# Shaping a minibinder against a cyanobacterial transcriptional regulator

The target is a Cyanophyceae transcriptional regulator containing an amidase domain, though the sequence here may be just one domain of the protein.

Target sequence: MRHLIVQLLEGMKTTGPVEQLYTDSFLNAVAVHLLKNHVACKRDIPDYDGGLSRYQLRRTIDYIRTHLDQDIKLADLAELLGMSQYYFCRLFRQSMGVPPYKYIIQQRVEQAKWLLRQPQKISIAAIALECGFANQSALNKHFRNLTGTTPNAYRKRL

Starting minibinder: SREEEIRLLAGVVIFLYIKRAMNTKDSEIILESYSLLSDVAEKFFPKGADEILKIFLYANNGEMEKYEKGVKELIKKDPILKRAFELVNQ

Co-folded model of the target and the binder:
């Protein structure tokens, strides 16, 4: 544990885009490691009146669907429903069982699957952008995490 | 103890995510960071998890007075979080 702490803190002192990418990725990896390897504590999800209303949830899902290829901010989702970002995230998680980020990524990967099935063979890089991923690398990461395979391998099996 | 070392690592991870939130406006990074932070905070600091999440949002929104007050109250209640905060901020 102390070695990981030292390594994280030394990463804070680095500069440059490659070193910053490494440091950011390492932080995420340590977080995932903590979540995977220390599951003895049961996670409690607060109960707020059953989550978002049917109307609020439908509005949120429709907004996400129609803006999937664009930047989706927590501020925009919260403003849509006239509530704080904190309150929105808690109610959304309660209704959907996942945070807004995970839901958005799931929807983007589902759209990528649909585009991969189309007769018009668009490049994987173009699919990534049309689904709202920053680049092909981001699509590949999330696609593999959710489906167990790459977009290329998925298309070849169709 | 081993449990305290694991919780200290989790606390360091939490405050590094909060620091990231101060320093970026990239919506995907913030959304991903909030999701991971939420899970880590709920697992290792359940009593303080709601406040940790609020502090993250204060930091990202530039609400620095609320951030500072929230951190002060959070670390007063949990010595491991106090230690983690000190490590991340010197």
């Amino acid at each position: 544990m102390r070695h990981l702490i030292v390594q994280l803190l030394e990463g804070m002192k680095t500069t440059g885009p490659v070193e910053q990418l490494y440091t950011d990725s390492f932080l995420n990896a340590v977080a995932v490691h903590l979540l995977k390897n220390h599951v003895a504590c049961k996670r409690d999800i607060p109960d707020y009146d059953g989550g978002l209303s049917r109307y609020q949830l439908r509005r949120t899902i429709d907004y996400i669907r129609t803006h999937l290829d664009q930047d989706i901010k927590l501020a925009d989702l919260a403003e849509l429903l006239g509530m704080s970002q904190y309150y929105f995230c808690r109610l959304f998680r309660q209704s959907m069982g996942v945070p807004p980020y995970k839901y958005i990524i799931q929807q983007r990967v589902e759209q990528a699957k649909w585009l991969l099935r189309q007769p018009q063979k668009i490049s994987i890089a173009a699919i990534a952008l049309e689904c709202g991923f920053a680049n092909q690398s981001a699509l590949n990461k999330h696609f593999r995490n959710l489906t167990g395979t790459t977009p290329n391998a998925y298309r070849k099996r169709l | 103890s081993r449990e305290e070392e694991i919780r200290l690592l989790a606390g360091v991870v939490i405050f590094l995510y909060i620091k990231r939130a101060m320093n970026t406006k990239d919506s995907e990074i913030i959304l991903e960071s909030y999701s991971l932070l939420s899970d880590v905070a709920e697992k290792f600091f359940p009593k303080g998890a709601d406040e940790i999440l609020k502090i993250f949002l204060y930091a990202n929104n530039g609400e620095m007075e609320k951030y500072e007050k929230g951190v002060k109250e959070l670390i007063k209640k949990d010595p491991i979080l106090k230690r983690a905060f000190e490590l991340v901020n010197q």

All structures and outcomes here are computed rather than measured, so read every effect on binding as a prediction.

## Around the target's His38 loop and Tyr86

With the binder's glutamate 42 changed to aspartate, predicted binding stays level. Glu42, on helix 2, only grazes the target's Arg43 and Asp44, whereas Asp42 rests against Ile45 and forms salt bridges with Arg90 and Arg93. The extra contacts bring no clear benefit, and the starting design remains the baseline.

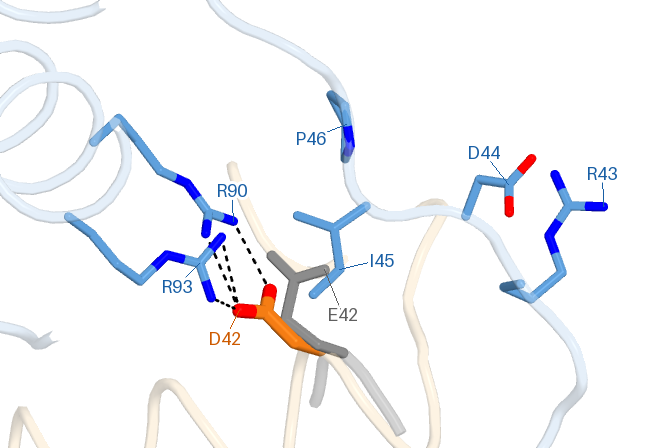
Glutamate 42 to aspartate, with the old side chain in gray, the new one in orange, and target residues including Ile45, Arg90 and Arg93 in blue. These views use one predicted model apiece and draw its polar contacts as dashes; the discussion ignores those that don't recur across predictions.

The model estimates that mutating isoleucine 6 to valine makes little difference to binding. This helix 1 position keeps its contact with the target's Met1 and adds His38. Either branched hydrophobic residue seems to serve, and the baseline keeps isoleucine.

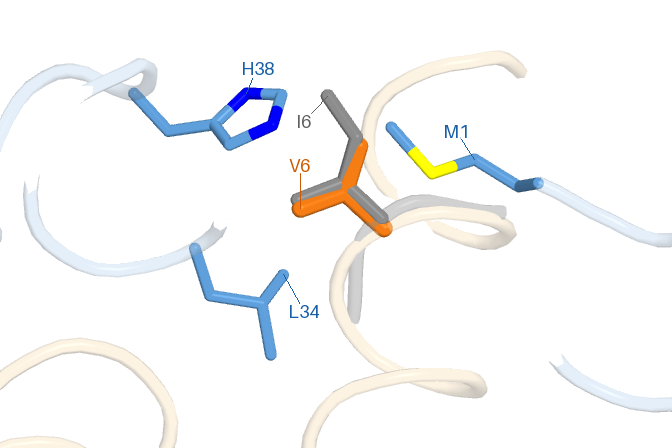
Isoleucine 6 to valine, beside the target's Met1, Leu34 and His38.

Leucine 57 to phenylalanine comes out with no real predicted change from the baseline. On helix 3, Leu57 lies against the target's Gln85 and Tyr86, and the larger ring also reaches Leu74 and Cys89. The wider footprint earns nothing in this design, so leucine stays.

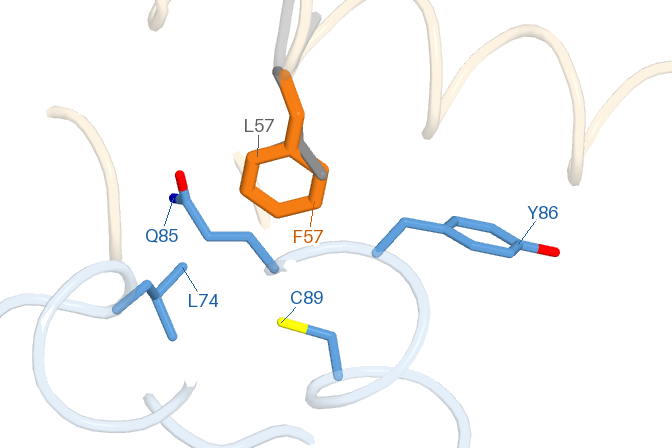
Leucine 57 to phenylalanine, among the target's Leu74, Gln85, Tyr86 and Cys89.

Phenylalanine 44 to leucine is worth a look, because it hardly moves computed binding. The binder's Phe44 sits against the target's Leu34 and His38, while leucine merely brushes Leu34. The salt bridge from binder Glu5 to target Arg2 also disappears, suggesting that neither it nor the ring is essential. The baseline is unchanged.

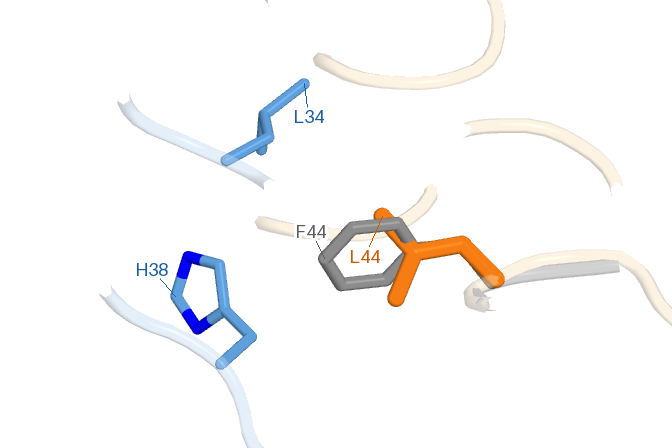
Phenylalanine 44 to leucine, next to the target's Leu34 and His38.

In this model, lysine 54 to valine appears to leave the binder no better or worse at binding. Valine keeps lysine's contact with the target's Tyr86 and adds Cys89, while the binder shifts on the target and its Glu5 again loses Arg2. Gains and losses may cancel, and the mutation is set aside.

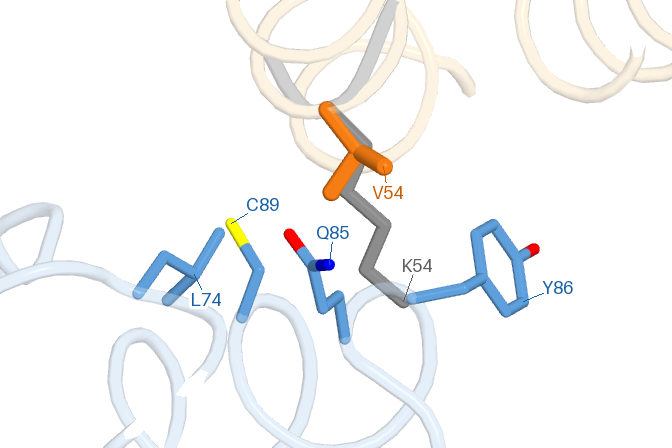
Lysine 54 to valine near the target's Tyr86 and Cys89, with the old binder overlaid on the new pose.

## The middle of helix 2

What leucine 36 to histidine produces is weaker predicted binding. The binder's Leu36 fits against the target's Asn28, but histidine makes only glancing contact with Asn28, Ala31 and Val32. A flat, polar ring probably suits this partly hydrophobic surface less well, so leucine is retained.

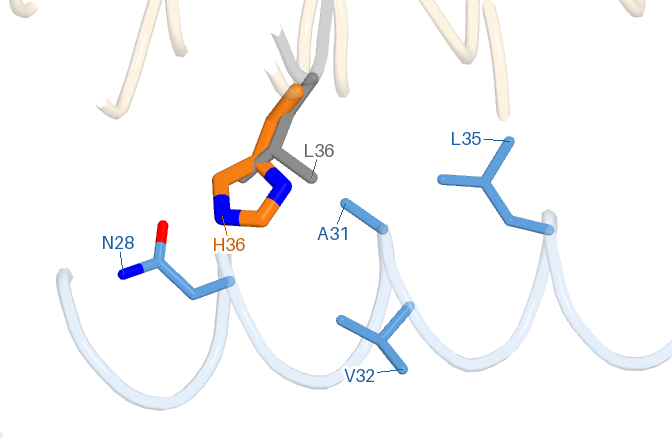
Leucine 36 to histidine, facing the target's Asn28, Ala31, Val32 and Leu35.

Given leucine 31 to methionine, serine 38 to glutamate and aspartate 39 to glutamate together, predicted binding rises. Leu31 touches the target's Leu74 and Tyr101, and the longer, more flexible methionine extends that contact to Ile72, Lys73 and Ile104. At binder position 38, a hydrogen bond to the target's Arg93 becomes a salt bridge with added packing. Position 39 stays against target Leu35 but switches its salt bridge from Arg93 to Lys102. Elsewhere, binder Glu28 pairs with target Arg108.

Fuller packing and better charge pairing could both contribute, but no single mutation can be credited. All three enter the new baseline.

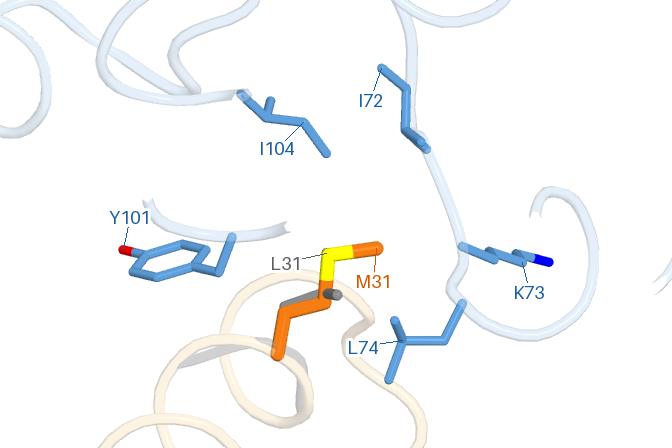
Leucine 31 to methionine, among the target's Ile72, Lys73, Leu74, Tyr101 and Ile104.

## Helix 1 and the ends of helix 2

By the model's estimate, leucine 16 to phenylalanine leaves binding about the same. The ring keeps leucine's contacts with the target's Leu8, Met12 and Leu27 and adds Leu9. Meanwhile, binder Lys19 and Val88 lose touch with target Met12, so the added bulk may simply trade one contact for another. Leucine stays.

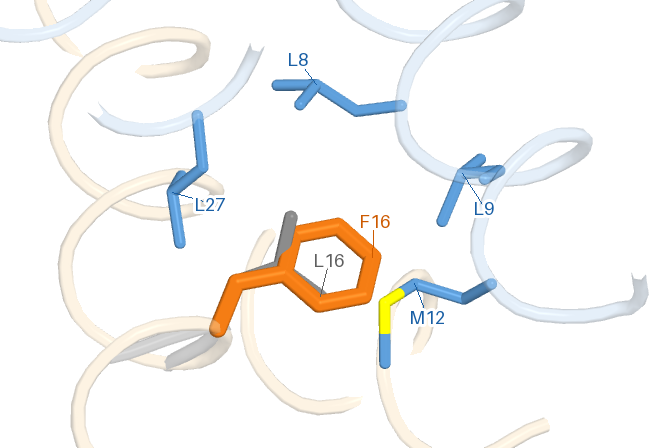
Leucine 16 to phenylalanine, against the target's Leu8, Leu9, Met12 and Leu27.

Lysine 43 to glutamine registers as a predicted tie with the baseline. The binder's Lys43 hydrogen-bonds to the target backbone at Leu35 and His38 and lies along those residues, Val39 and Ala40. Glutamine keeps only the His38 bond and the Ala40 contact. The positive charge seems dispensable, though the mutation is not adopted.

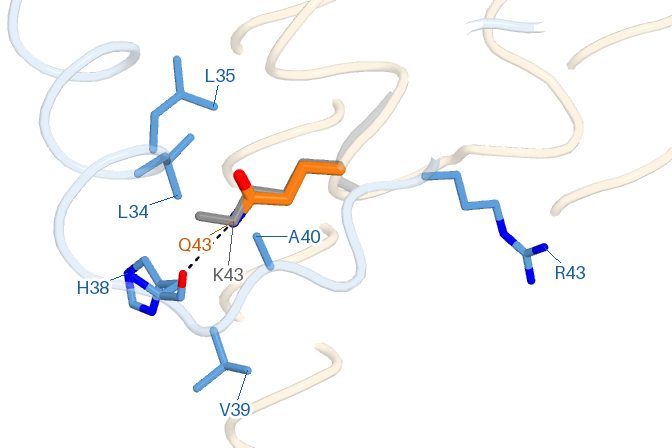
Lysine 43 to glutamine, alongside the target's Leu35, His38, Val39 and Ala40.

The combination of alanine 10 to serine, glutamate 28 to aspartate and glutamate 39 to isoleucine deserves a look, because it impairs modelled binding. Binder position 10 just skims the target's Leu34 either way. Asp28 keeps the salt bridge to target Arg108 but sits near the like charge of Asp71, while Ile39 keeps target Leu35 and gives up the bridge to Lys102. The binder's Val13 and Val40 also lose some packing. Poorer charge matching is a plausible cause, though the mutations' effects cannot be separated. None is kept.

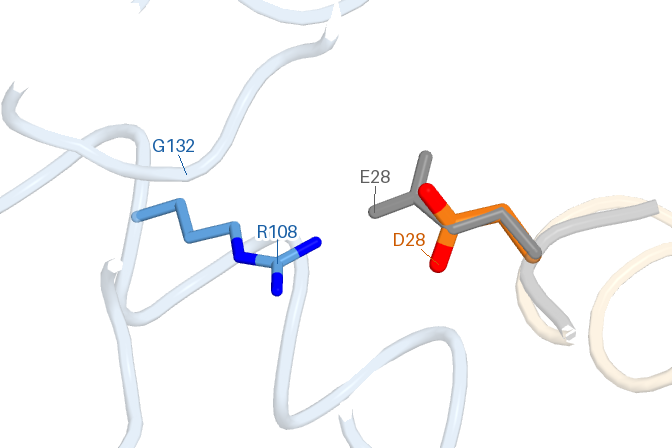
Glutamate 28 to aspartate, with the target's Arg108 and Gly132.

In the model, glutamate 28 to methionine appears to leave the binder better at binding. The salt bridge to the target's Arg108 gives way to packing against its Tyr101, Ile104 and Ile105. Exposed salt bridges compete with water and often contribute little, so covering this hydrophobic patch is probably the better bargain. Met28 joins the baseline.

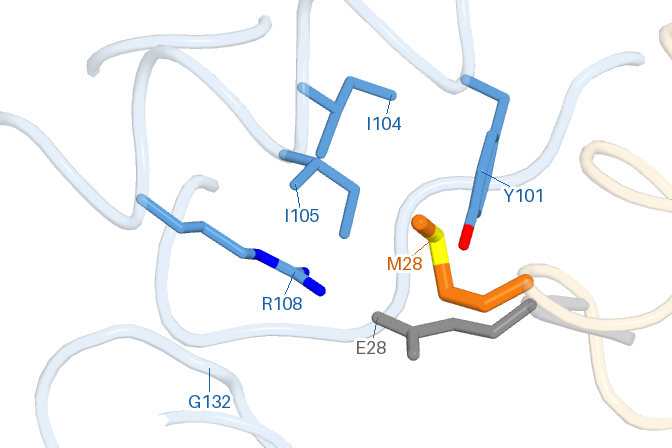
Glutamate 28 to methionine, near the target's Tyr101, Ile104, Ile105 and Arg108.

## The faces of helices 1 and 3

What lysine 47 to aspartate yields is essentially unaltered predicted binding. Neither side chain makes lasting contact with the target from this spot on helix 3, which likely explains why reversing the charge matters so little. The baseline keeps lysine.

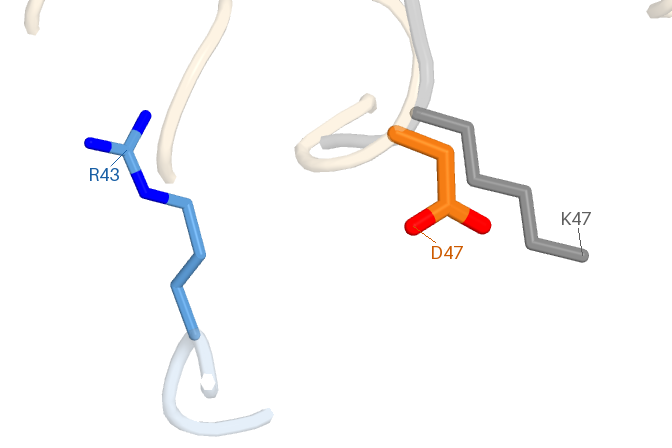
Lysine 47 to aspartate, shown with the target's Arg43.

With leucine 8 to tyrosine, alanine 10 to aspartate and aspartate 50 to asparagine, predicted binding drops sharply. The binder's Leu8 rests on the target's Ile5, but tyrosine finds no stable partner. Asp10, like alanine, scarcely reaches the target, yet it brings a charge near hydrophobic Leu34. Asn50 preserves the hydrogen bond and packing with target Tyr86 but loses the salt bridge to Arg90.

Along helix 1, binder Ile6 also loses target Met1, and binder Leu9 loses target Leu4 and Val30. Disturbed packing, the missing charge pair or both could be responsible, and all three mutations are discarded.

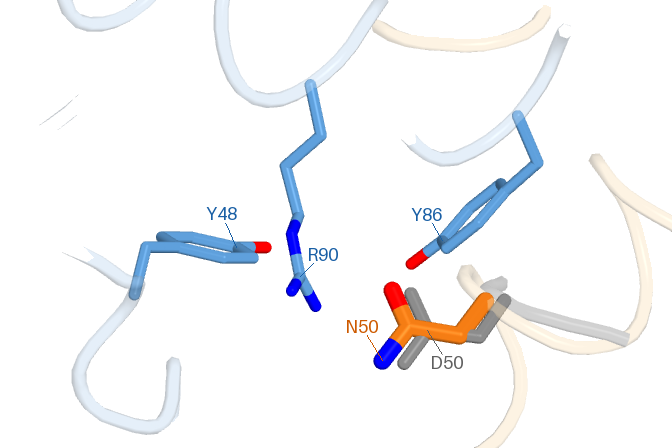
Aspartate 50 to asparagine, beside the target's Tyr48, Tyr86 and Arg90.

The model estimates that tyrosine 17 to tryptophan greatly diminishes binding. Both residues touch the target's Leu27 and Ala31 and hydrogen-bond to Asn28, so their own contacts do not explain the drop. Nearby, however, binder Val13 loses target Ala31 and Leu34, and binder Arg20 loses its hydrogen bond to the backbone of target Asp24. The larger ring may prop helix 1 away from the surface. Tyrosine stays.

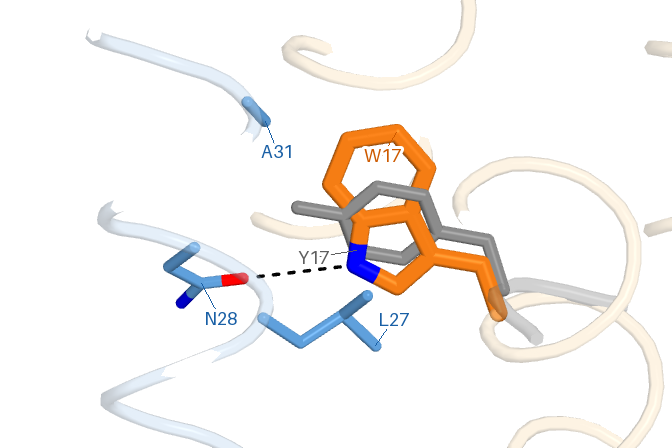
Tyrosine 17 to tryptophan, facing the target's Leu27, Asn28 and Ala31.

Leucine 57 to phenylalanine, now made on the updated baseline, comes out as a predicted improvement. The ring keeps the target's Gln85 and Tyr86 and adds Leu74. Binder Val12 also gains target Ile5, binder Leu53 gains target Arg90, and binder Asp50 hydrogen-bonds to target Tyr48.

The same mutation is neutral in the starting design, so its value appears to depend on its surroundings. The binder's Met31 also touches Leu74 and might help seat the ring, but the contacts do not settle this. Phe57 is carried forward.

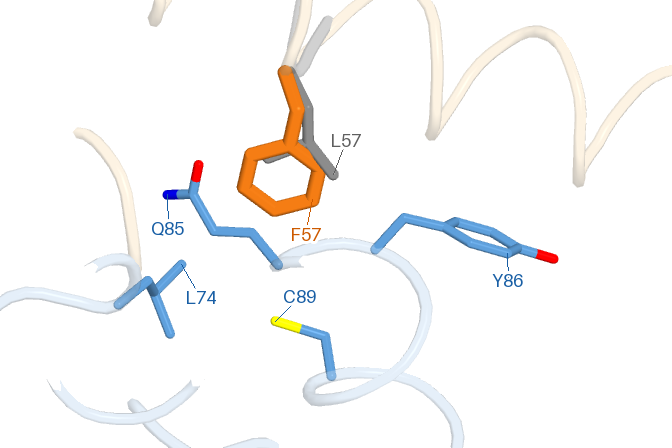
Leucine 57 to phenylalanine, with the target's Leu74, Gln85, Tyr86 and Cys89.

## The whole interface

The best design combines Met28, Met31, Glu38, Glu39 and Phe57, and is predicted to bind far better than the starting minibinder.

Final sequence: SREEEIRLLAGVVIFLYIKRAMNTKDSMIIMESYSLLEEVAEKFFPKGADEILKIFFYANNGEMEKYEKGVKELIKKDPILKRAFELVNQ

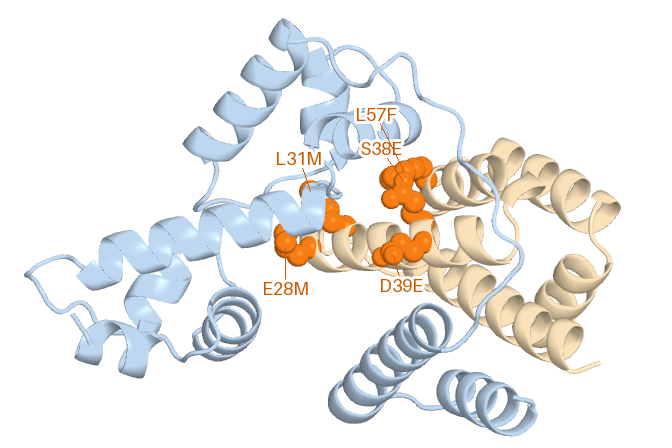
The final complex, with the target in pale blue, the binder in pale orange and side chains that differ from the start as orange spheres.

On binder helix 1, the predictions favor preserving the hydrophobic stripe of Leu8, Leu9, Val13 and Leu16, with Tyr17 and Arg20 supplying polar contacts around the target's Asp24 and Asn28. On helix 3, they favor Phe57 near the target's Leu74 and Tyr86 once helix 2 carries its mutations, with Asp50 retained opposite target Arg90.

On helix 2, they favor flexible hydrophobic side chains at positions 28 and 31, around the target's Tyr101, which is Met28's only remaining partner in the final model. Leucine suits position 36. Glutamates at 38 and 39 are supported only as a package with Met31, and of the two only Glu38 ends up in salt bridges, to the target's Arg90 and Arg93.

Binder positions 6, 16, 42, 43, 44, 47 and 54 tolerate the substitutions tried without benefiting. The predictions argue against tryptophan at 17 and histidine at 36. More tentatively, since these come from grouped mutations, they also disfavor tyrosine at 8, polar residues at 10, aspartate at 28, and removing the negative charge at 39 or 50.